Nanobody design review for the Meiothermus YlxR domain-containing protein

The target is the YlxR domain-containing protein from Meiothermus: MPGKHIPIRQCVACRTRRPKRELLRIVLGEAGPVIDPTGRRPGRGAYVCPDNPECWSEKKLRRFAGAKATELSQALRTLLEGLLPRPS

The starting nanobody, numbered sequentially rather than by an antibody scheme: EVQLQASGGGLVQAGGSLRLSCAASGSSFKVIYMAWYRQSPGKERELVAKSIGGRTIYADSVKGRFTISNDAAKNTVDLQMNSLKPEDTAVYYCNAFVSLLSTPDGVFEAVWGQGTQVTVSS

All structures and binding effects described here are computed, not measured.

The variant that changes the binder's Thr103 to Val and Phe108 to Ile may well bind far less tightly than the starting design, according to the prediction. Both positions lie in CDR3. Thr103 only grazes target Arg21, but Phe108 rests against target Leu23, Leu24, Pro37 and Pro50 and shares a backbone hydrogen bond with Pro37. A smaller, branched isoleucine probably covers that nonpolar patch poorly, though the variant has no reliable pose to confirm this. The starting design remains the running best.

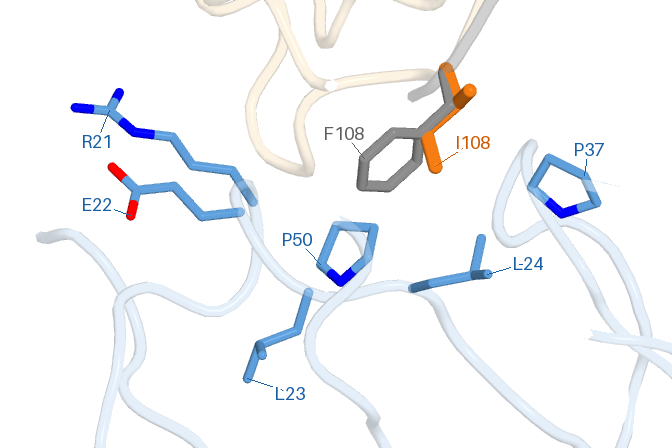
Phe108 to Ile is overlaid on the earlier pose near target Leu23, Leu24, Pro37 and Pro50, with the old side chain gray, the new one orange and target residues blue. The close-ups each come from a single predicted structure, whose polar contacts are dashed; the text goes by what most predictions agree on, which may be fewer bonds.

With Ser99 to Leu and Phe108 to Tyr, both in CDR3, the binder is predicted to bind much worse. Leucine lacks the hydroxyl with which Ser99 hydrogen bonds to the backbone of target Arg21. Tyrosine keeps the ring at 108 but brings a polar group to a mostly nonpolar patch. Either could be costly, and without a credible placement their effects cannot be separated. Neither edit is kept.

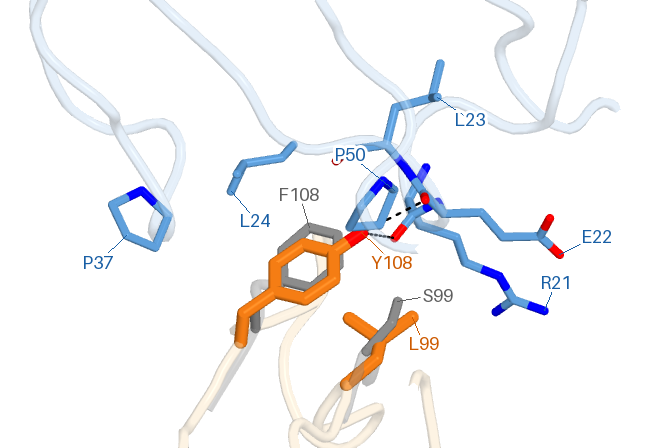
Phe108 to Tyr and Ser99 to Leu are shown with target Arg21, Leu23, Leu24 and Pro37.

Predicted binding strength for the variant with Ile52 to Asn, Leu101 to Val and Gly106 to Ala is lower than for the running best. Ile52 in CDR2 lies against target Trp56 and Leu80, hydrophobic partners unlikely to suit asparagine. In CDR3, valine shortens the side chain that leans on target Arg21, while alanine adds a methyl where Gly106 skims the target. The new contacts are uncertain, and all three edits are dropped.

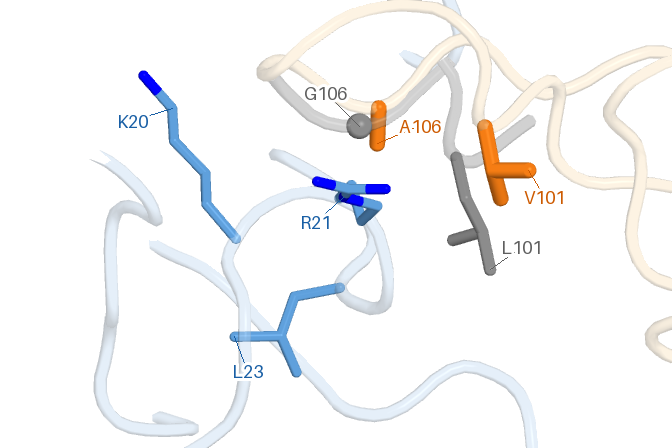
Gly106 to Ala and Leu101 to Val are shown with target Lys20, Arg21 and Leu23.

Once Thr103 to Tyr and Asp105 to Val are introduced into CDR3, the nanobody is expected to become a far weaker binder. Valine cannot reproduce the salt bridge from Asp105 to target Lys20, and tyrosine puts a large ring where threonine hardly meets the target. Lost charge pairing and added bulk are both plausible causes, but no dependable pose emerges. The running best is unchanged.

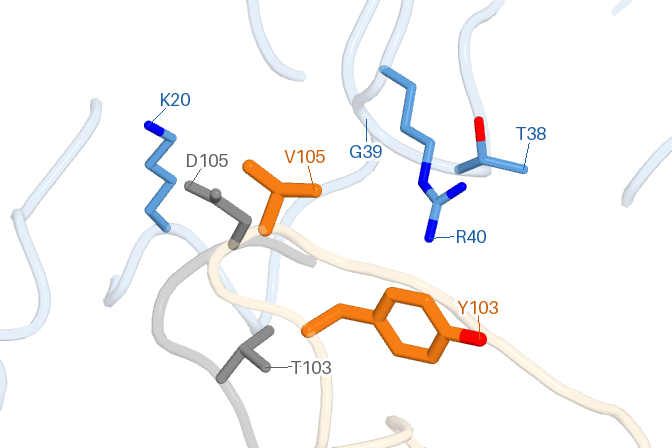
Asp105 to Val and Thr103 to Tyr are shown with target Lys20, Thr38, Gly39 and Arg40.

The predicted change in binding for Ile32 to Val and Thr103 to Gly is an increase. Val32 in CDR1 keeps the packing against target Pro50 and Asp51, and Gly103 brushes target Arg21 much as threonine does. Elsewhere, binder Lys30 gains packing against target Glu22, and binder Phe97 against target Leu79. The smaller residues may let the loops settle closer, although their own contacts do not explain the gain. This variant becomes the running best.

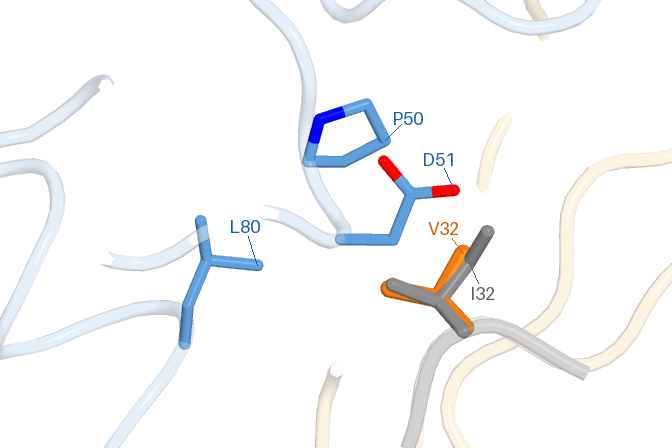
Ile32 to Val is shown with target Pro50, Asp51 and Leu80.

The variant with Ile57 to Met and Val107 to Thr, modelled against the target, shows a large loss in affinity. In the running best, Ile57 in CDR2 touches target Glu81, and Val107 in CDR3 sits against target Thr38. Methionine is more flexible than isoleucine, and threonine trades a methyl for a hydroxyl, so either might loosen the packing. The variant cannot be placed with confidence and is set aside.

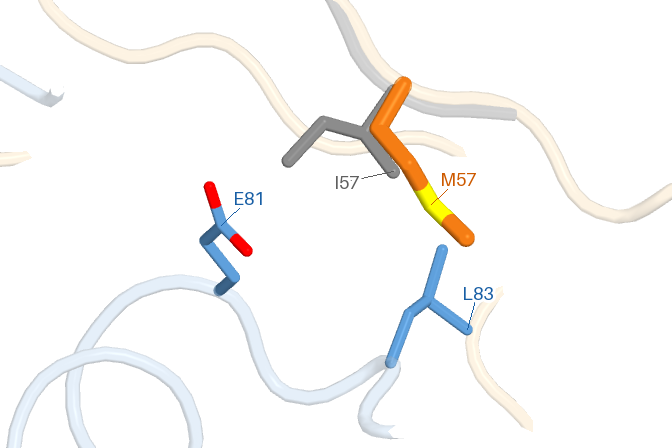
Ile57 to Met is overlaid on the earlier pose beside target Glu81 and Leu83.

Taken as a whole, the variant with Tyr33 to Trp and Ile57 to Thr is predicted to bind less tightly than the running best. Tyr33 in CDR1 rests on target Leu80. Tryptophan keeps that contact, hydrogen bonds to the Leu80 backbone and reaches target Glu81 and Gly82, while binder Arg45 picks up target Leu84. However, Thr57 loses hold of Glu81, and the binder also gives up Lys30 packing on target Glu22, the Leu101 backbone hydrogen bond to target Arg21 and Phe108 packing on target Pro37. Gains on one side seem to cost fit on the other, and neither edit is kept.

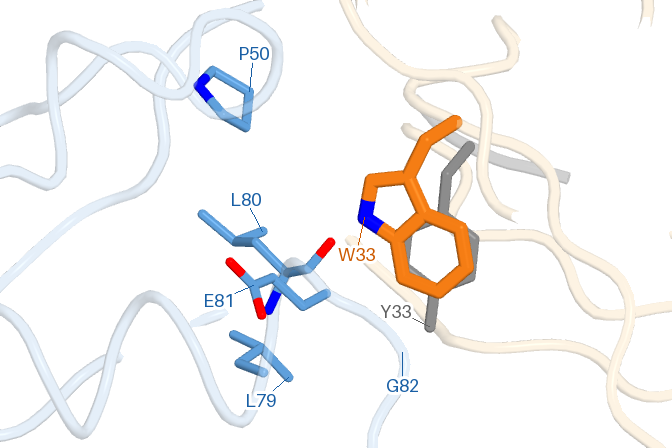
Tyr33 to Trp is shown with target Leu79, Leu80, Glu81 and Gly82.

With Lys30 to Arg, Val32 to Ile and Phe108 to Tyr, the binder is expected to bind much worse. Lys30 in CDR1 forms a salt bridge with target Glu22 but lies near the positive target Arg18, where a bulkier cation may fit poorly. Ile32 simply restores the starting residue. Both variants with Tyr108 so far lack a reliable pose, which casts suspicion on its hydroxyl without isolating it. The running best stands.

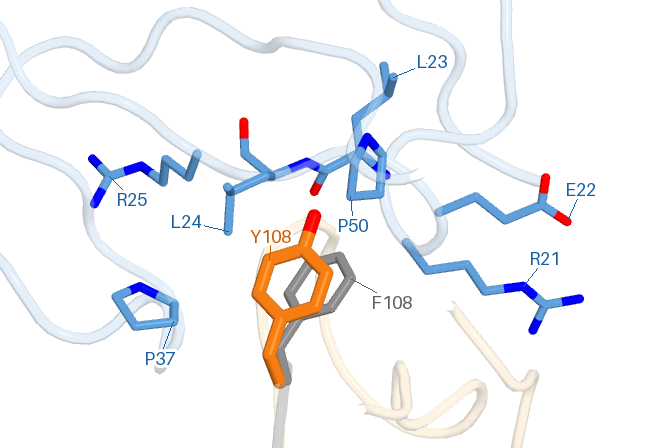
Phe108 to Tyr is overlaid on the earlier pose among target Glu22, Leu23, Leu24, Pro37 and Pro50.

Computed binding strength for the variant with Lys50 to Arg and Phe108 to Ser is far lower than for the running best. Lys50 in CDR2 hydrogen bonds to the backbone of target Leu80 and Glu81, a geometry that arginine may not match. Serine removes the ring that covers the target's leucine and proline patch. No trustworthy complex results, and both edits are discarded.

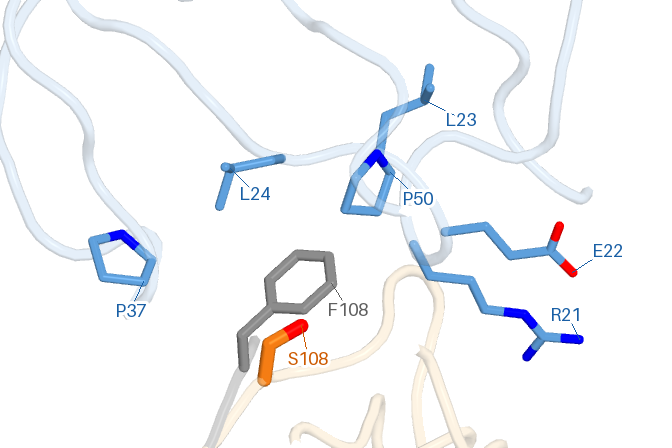
Phe108 to Ser is overlaid on the earlier pose among target Leu23, Leu24, Pro37 and Pro50.

Once Pro104 to Tyr and Gly106 to Ser enter CDR3, the nanobody is predicted to become a far tighter binder. Tyr104 extends proline's packing on target Pro7 to Ile6. It loses proline's backbone hydrogen bond with target Arg21, but the backbone of binder Gly103 now bonds to that residue. Where glycine makes only glancing contact, Ser106 presses against target Lys20 and Tyr47 and hydrogen bonds to the backbone of target Leu23 and Arg25. A broad ring and a small polar anchor plausibly both help, and both pass into the new running best.

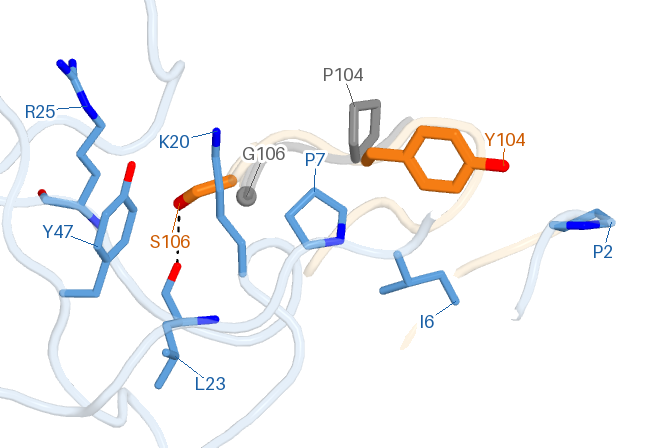
Gly106 to Ser and Pro104 to Tyr are shown with target Ile6, Pro7, Lys20, Leu23, Arg25 and Tyr47.

The computed change in binding for Tyr33 to Asp, Gly53 to Tyr and Ile57 to Leu is a large decrease. Aspartate puts a charge where Tyr33 meets the nonpolar target Leu80. Tyrosine may crowd CDR2 where Gly53 just reaches target Asp51, and leucine reshapes the side chain lying against target Glu81 and Leu83. With the pose unresolved, these remain possibilities, and none of the edits is retained.

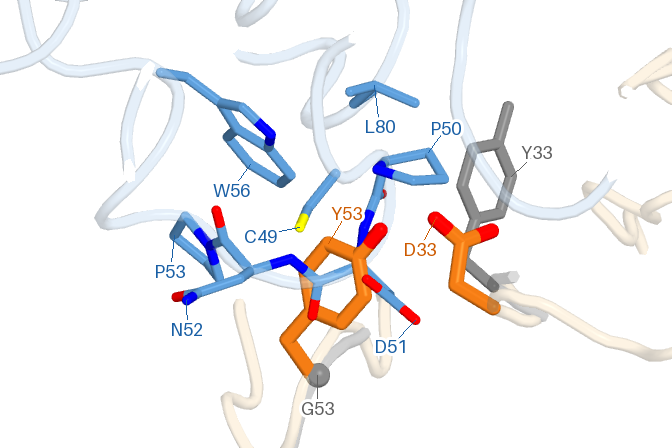
Gly53 to Tyr and Tyr33 to Asp are overlaid on the earlier pose near target Pro50, Asp51, Trp56 and Leu80.

The variant with Val32 to Ile, Tyr104 to Asp and Ser106 to Gly, modelled against the target, shows a loss in affinity. Ile32 adds contact with target Asp51. Asp104 keeps target Pro7 and makes a backbone hydrogen bond with target Arg21, but lets go of Ile6, while Gly106 forfeits serine's packing and hydrogen bonds. Binder Ser99 gains a bond to Arg21 as Gly103 loses one, and the binder's Leu47 packing on target Leu83 and Lys50 bond to target Glu81 disappear. The result supports the value of Tyr104 and Ser106 as a pair, and the running best stays.

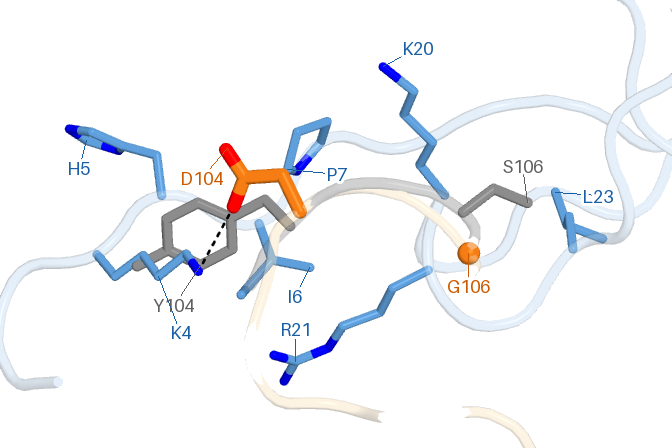
Ser106 to Gly and Tyr104 to Asp are shown with target Ile6, Pro7, Lys20, Arg21 and Leu23.

Taken together, Asp105 to Glu and Phe108 to Val are predicted to leave the binder far less tightly bound than the running best. Glutamate preserves the charge that pairs with target Lys20, whereas valine offers much less surface than phenylalanine to target Leu23, Leu24 and Pro50. The missing ring is the likelier cause, though there is no firm pose to inspect. This variant is not carried forward.

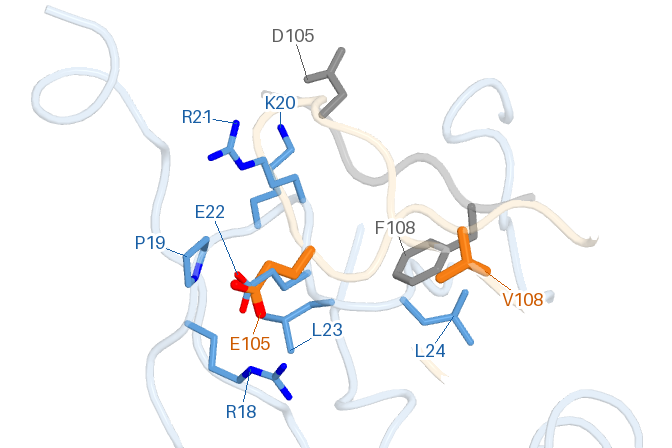
Phe108 to Val and Asp105 to Glu are overlaid on the earlier pose near target Lys20, Glu22, Leu23 and Leu24.

With Val31 to Pro, Val32 to Ile and Tyr104 to Pro, the binder is predicted to bind much worse. The pose shifts, taking binder residue 32 from target Pro50 to Pro37 and leaving Pro104 without a stable partner. The binder also loses the Lys30 salt bridge to target Glu22, Leu47 packing on target Leu83 and the Gly103 bond to target Arg21. Residue 31 has no lasting contact in either form. Since Ile32 and Pro104 both fit the starting pose, Pro31 may be distorting CDR1, or Pro104 may sit badly alongside Ser106. All three edits are dropped.

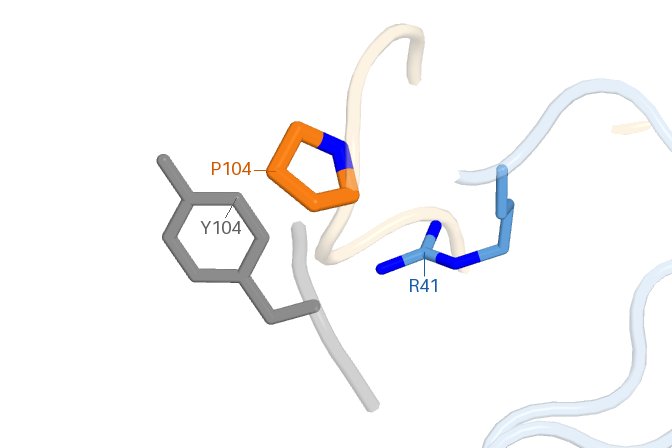
Tyr104 to Pro is shown near target Arg41, with the earlier binder overlaid on the new pose.

Expected binding strength for the variant with Tyr33 to Gln and Ser106 to His is far lower than for the running best. Glutamine replaces the ring on target Leu80 with a flexible polar chain. Histidine is probably too large for the space serine occupies beside target Lys20 and Tyr47. No convincing placement is found, and the running best is retained.

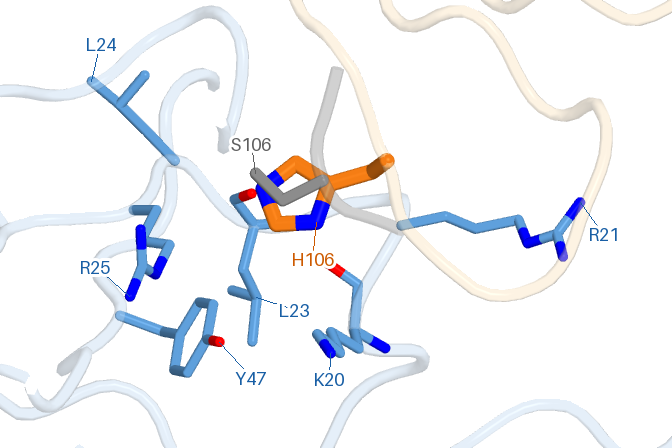
Ser106 to His is shown with target Lys20, Leu23, Arg25 and Tyr47.

Once Arg55 to Lys, Thr56 to Ile and Asp105 to Glu are introduced, the nanobody is expected to become a tighter binder. In CDR2, Lys55 keeps arginine's packing on target Pro53 and adds a salt bridge to target Glu81, while residue 56 has no consistent contact before or after. Glu105 maintains the salt bridge with target Lys20, which further implicates Val108 in the earlier loss. The new charge pair is the most visible explanation for the gain, but it is not isolated. All three edits are kept.

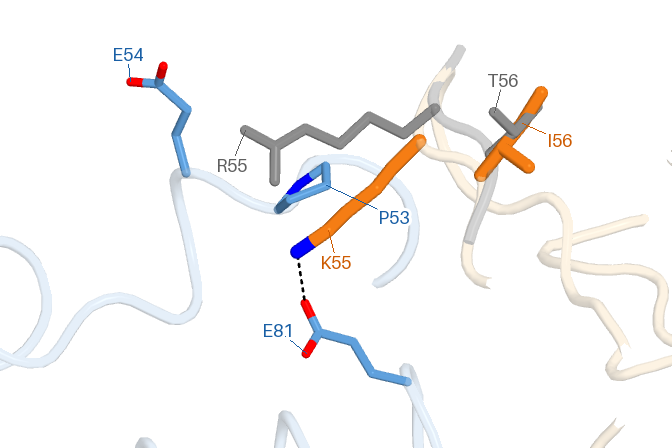
Arg55 to Lys and Thr56 to Ile are shown with target Pro53, Glu54 and Glu81.

This variant is the best overall, with a confidently modelled interface and far better predicted binding than the start. It carries Ile32 to Val, Arg55 to Lys, Thr56 to Ile, Thr103 to Gly, Pro104 to Tyr, Asp105 to Glu and Gly106 to Ser.

Its sequence is: EVQLQASGGGLVQAGGSLRLSCAASGSSFKVVYMAWYRQSPGKERELVAKSIGGKIIYADSVKGRFTISNDAAKNTVDLQMNSLKPEDTAVYYCNAFVSLLSGYESVFEAVWGQGTQVTVSS

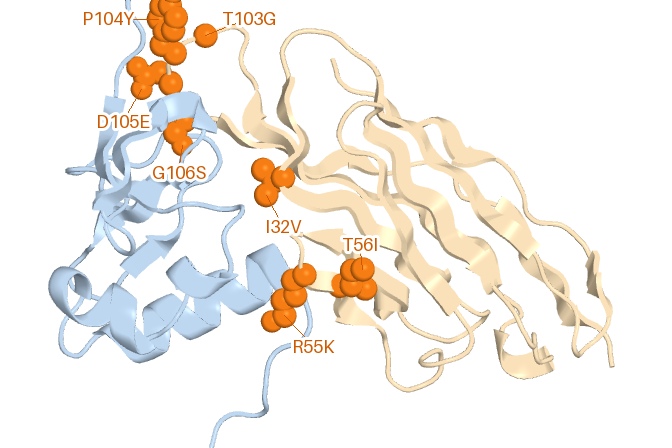
The final complex shows the target in pale blue and the binder in pale orange, with side chains that differ from the start as orange spheres.

The predictions favor a CDR3 with phenylalanine at 108 against target Leu23, Leu24 and Pro50. Around it, they favor a small hydrogen-bonding serine at 106, an acidic residue at 105 for target Lys20, tyrosine at 104 along target His5, Ile6 and Pro7, and Leu101 and Gly103 bonding through their backbones to target Arg21. Across the site, they favor nonpolar packing from binder Tyr33, Ile52 and Phe97 around target Leu80, with Val32 on target Pro50 and Ile57 on target Glu81. Binder lysines supply polar links, from 30 to target Glu22, from 50 to the backbone of target Leu80 and Glu81, and from 55 to the Glu81 side chain.

The predictions most consistently disfavor replacing Phe108, even with tyrosine. They also go against variants that replace Tyr33 or Ile57, remove the charge at 105, put histidine at 106 or introduce proline at 31. Every variant combines edits, so each preference for a single position remains an inference.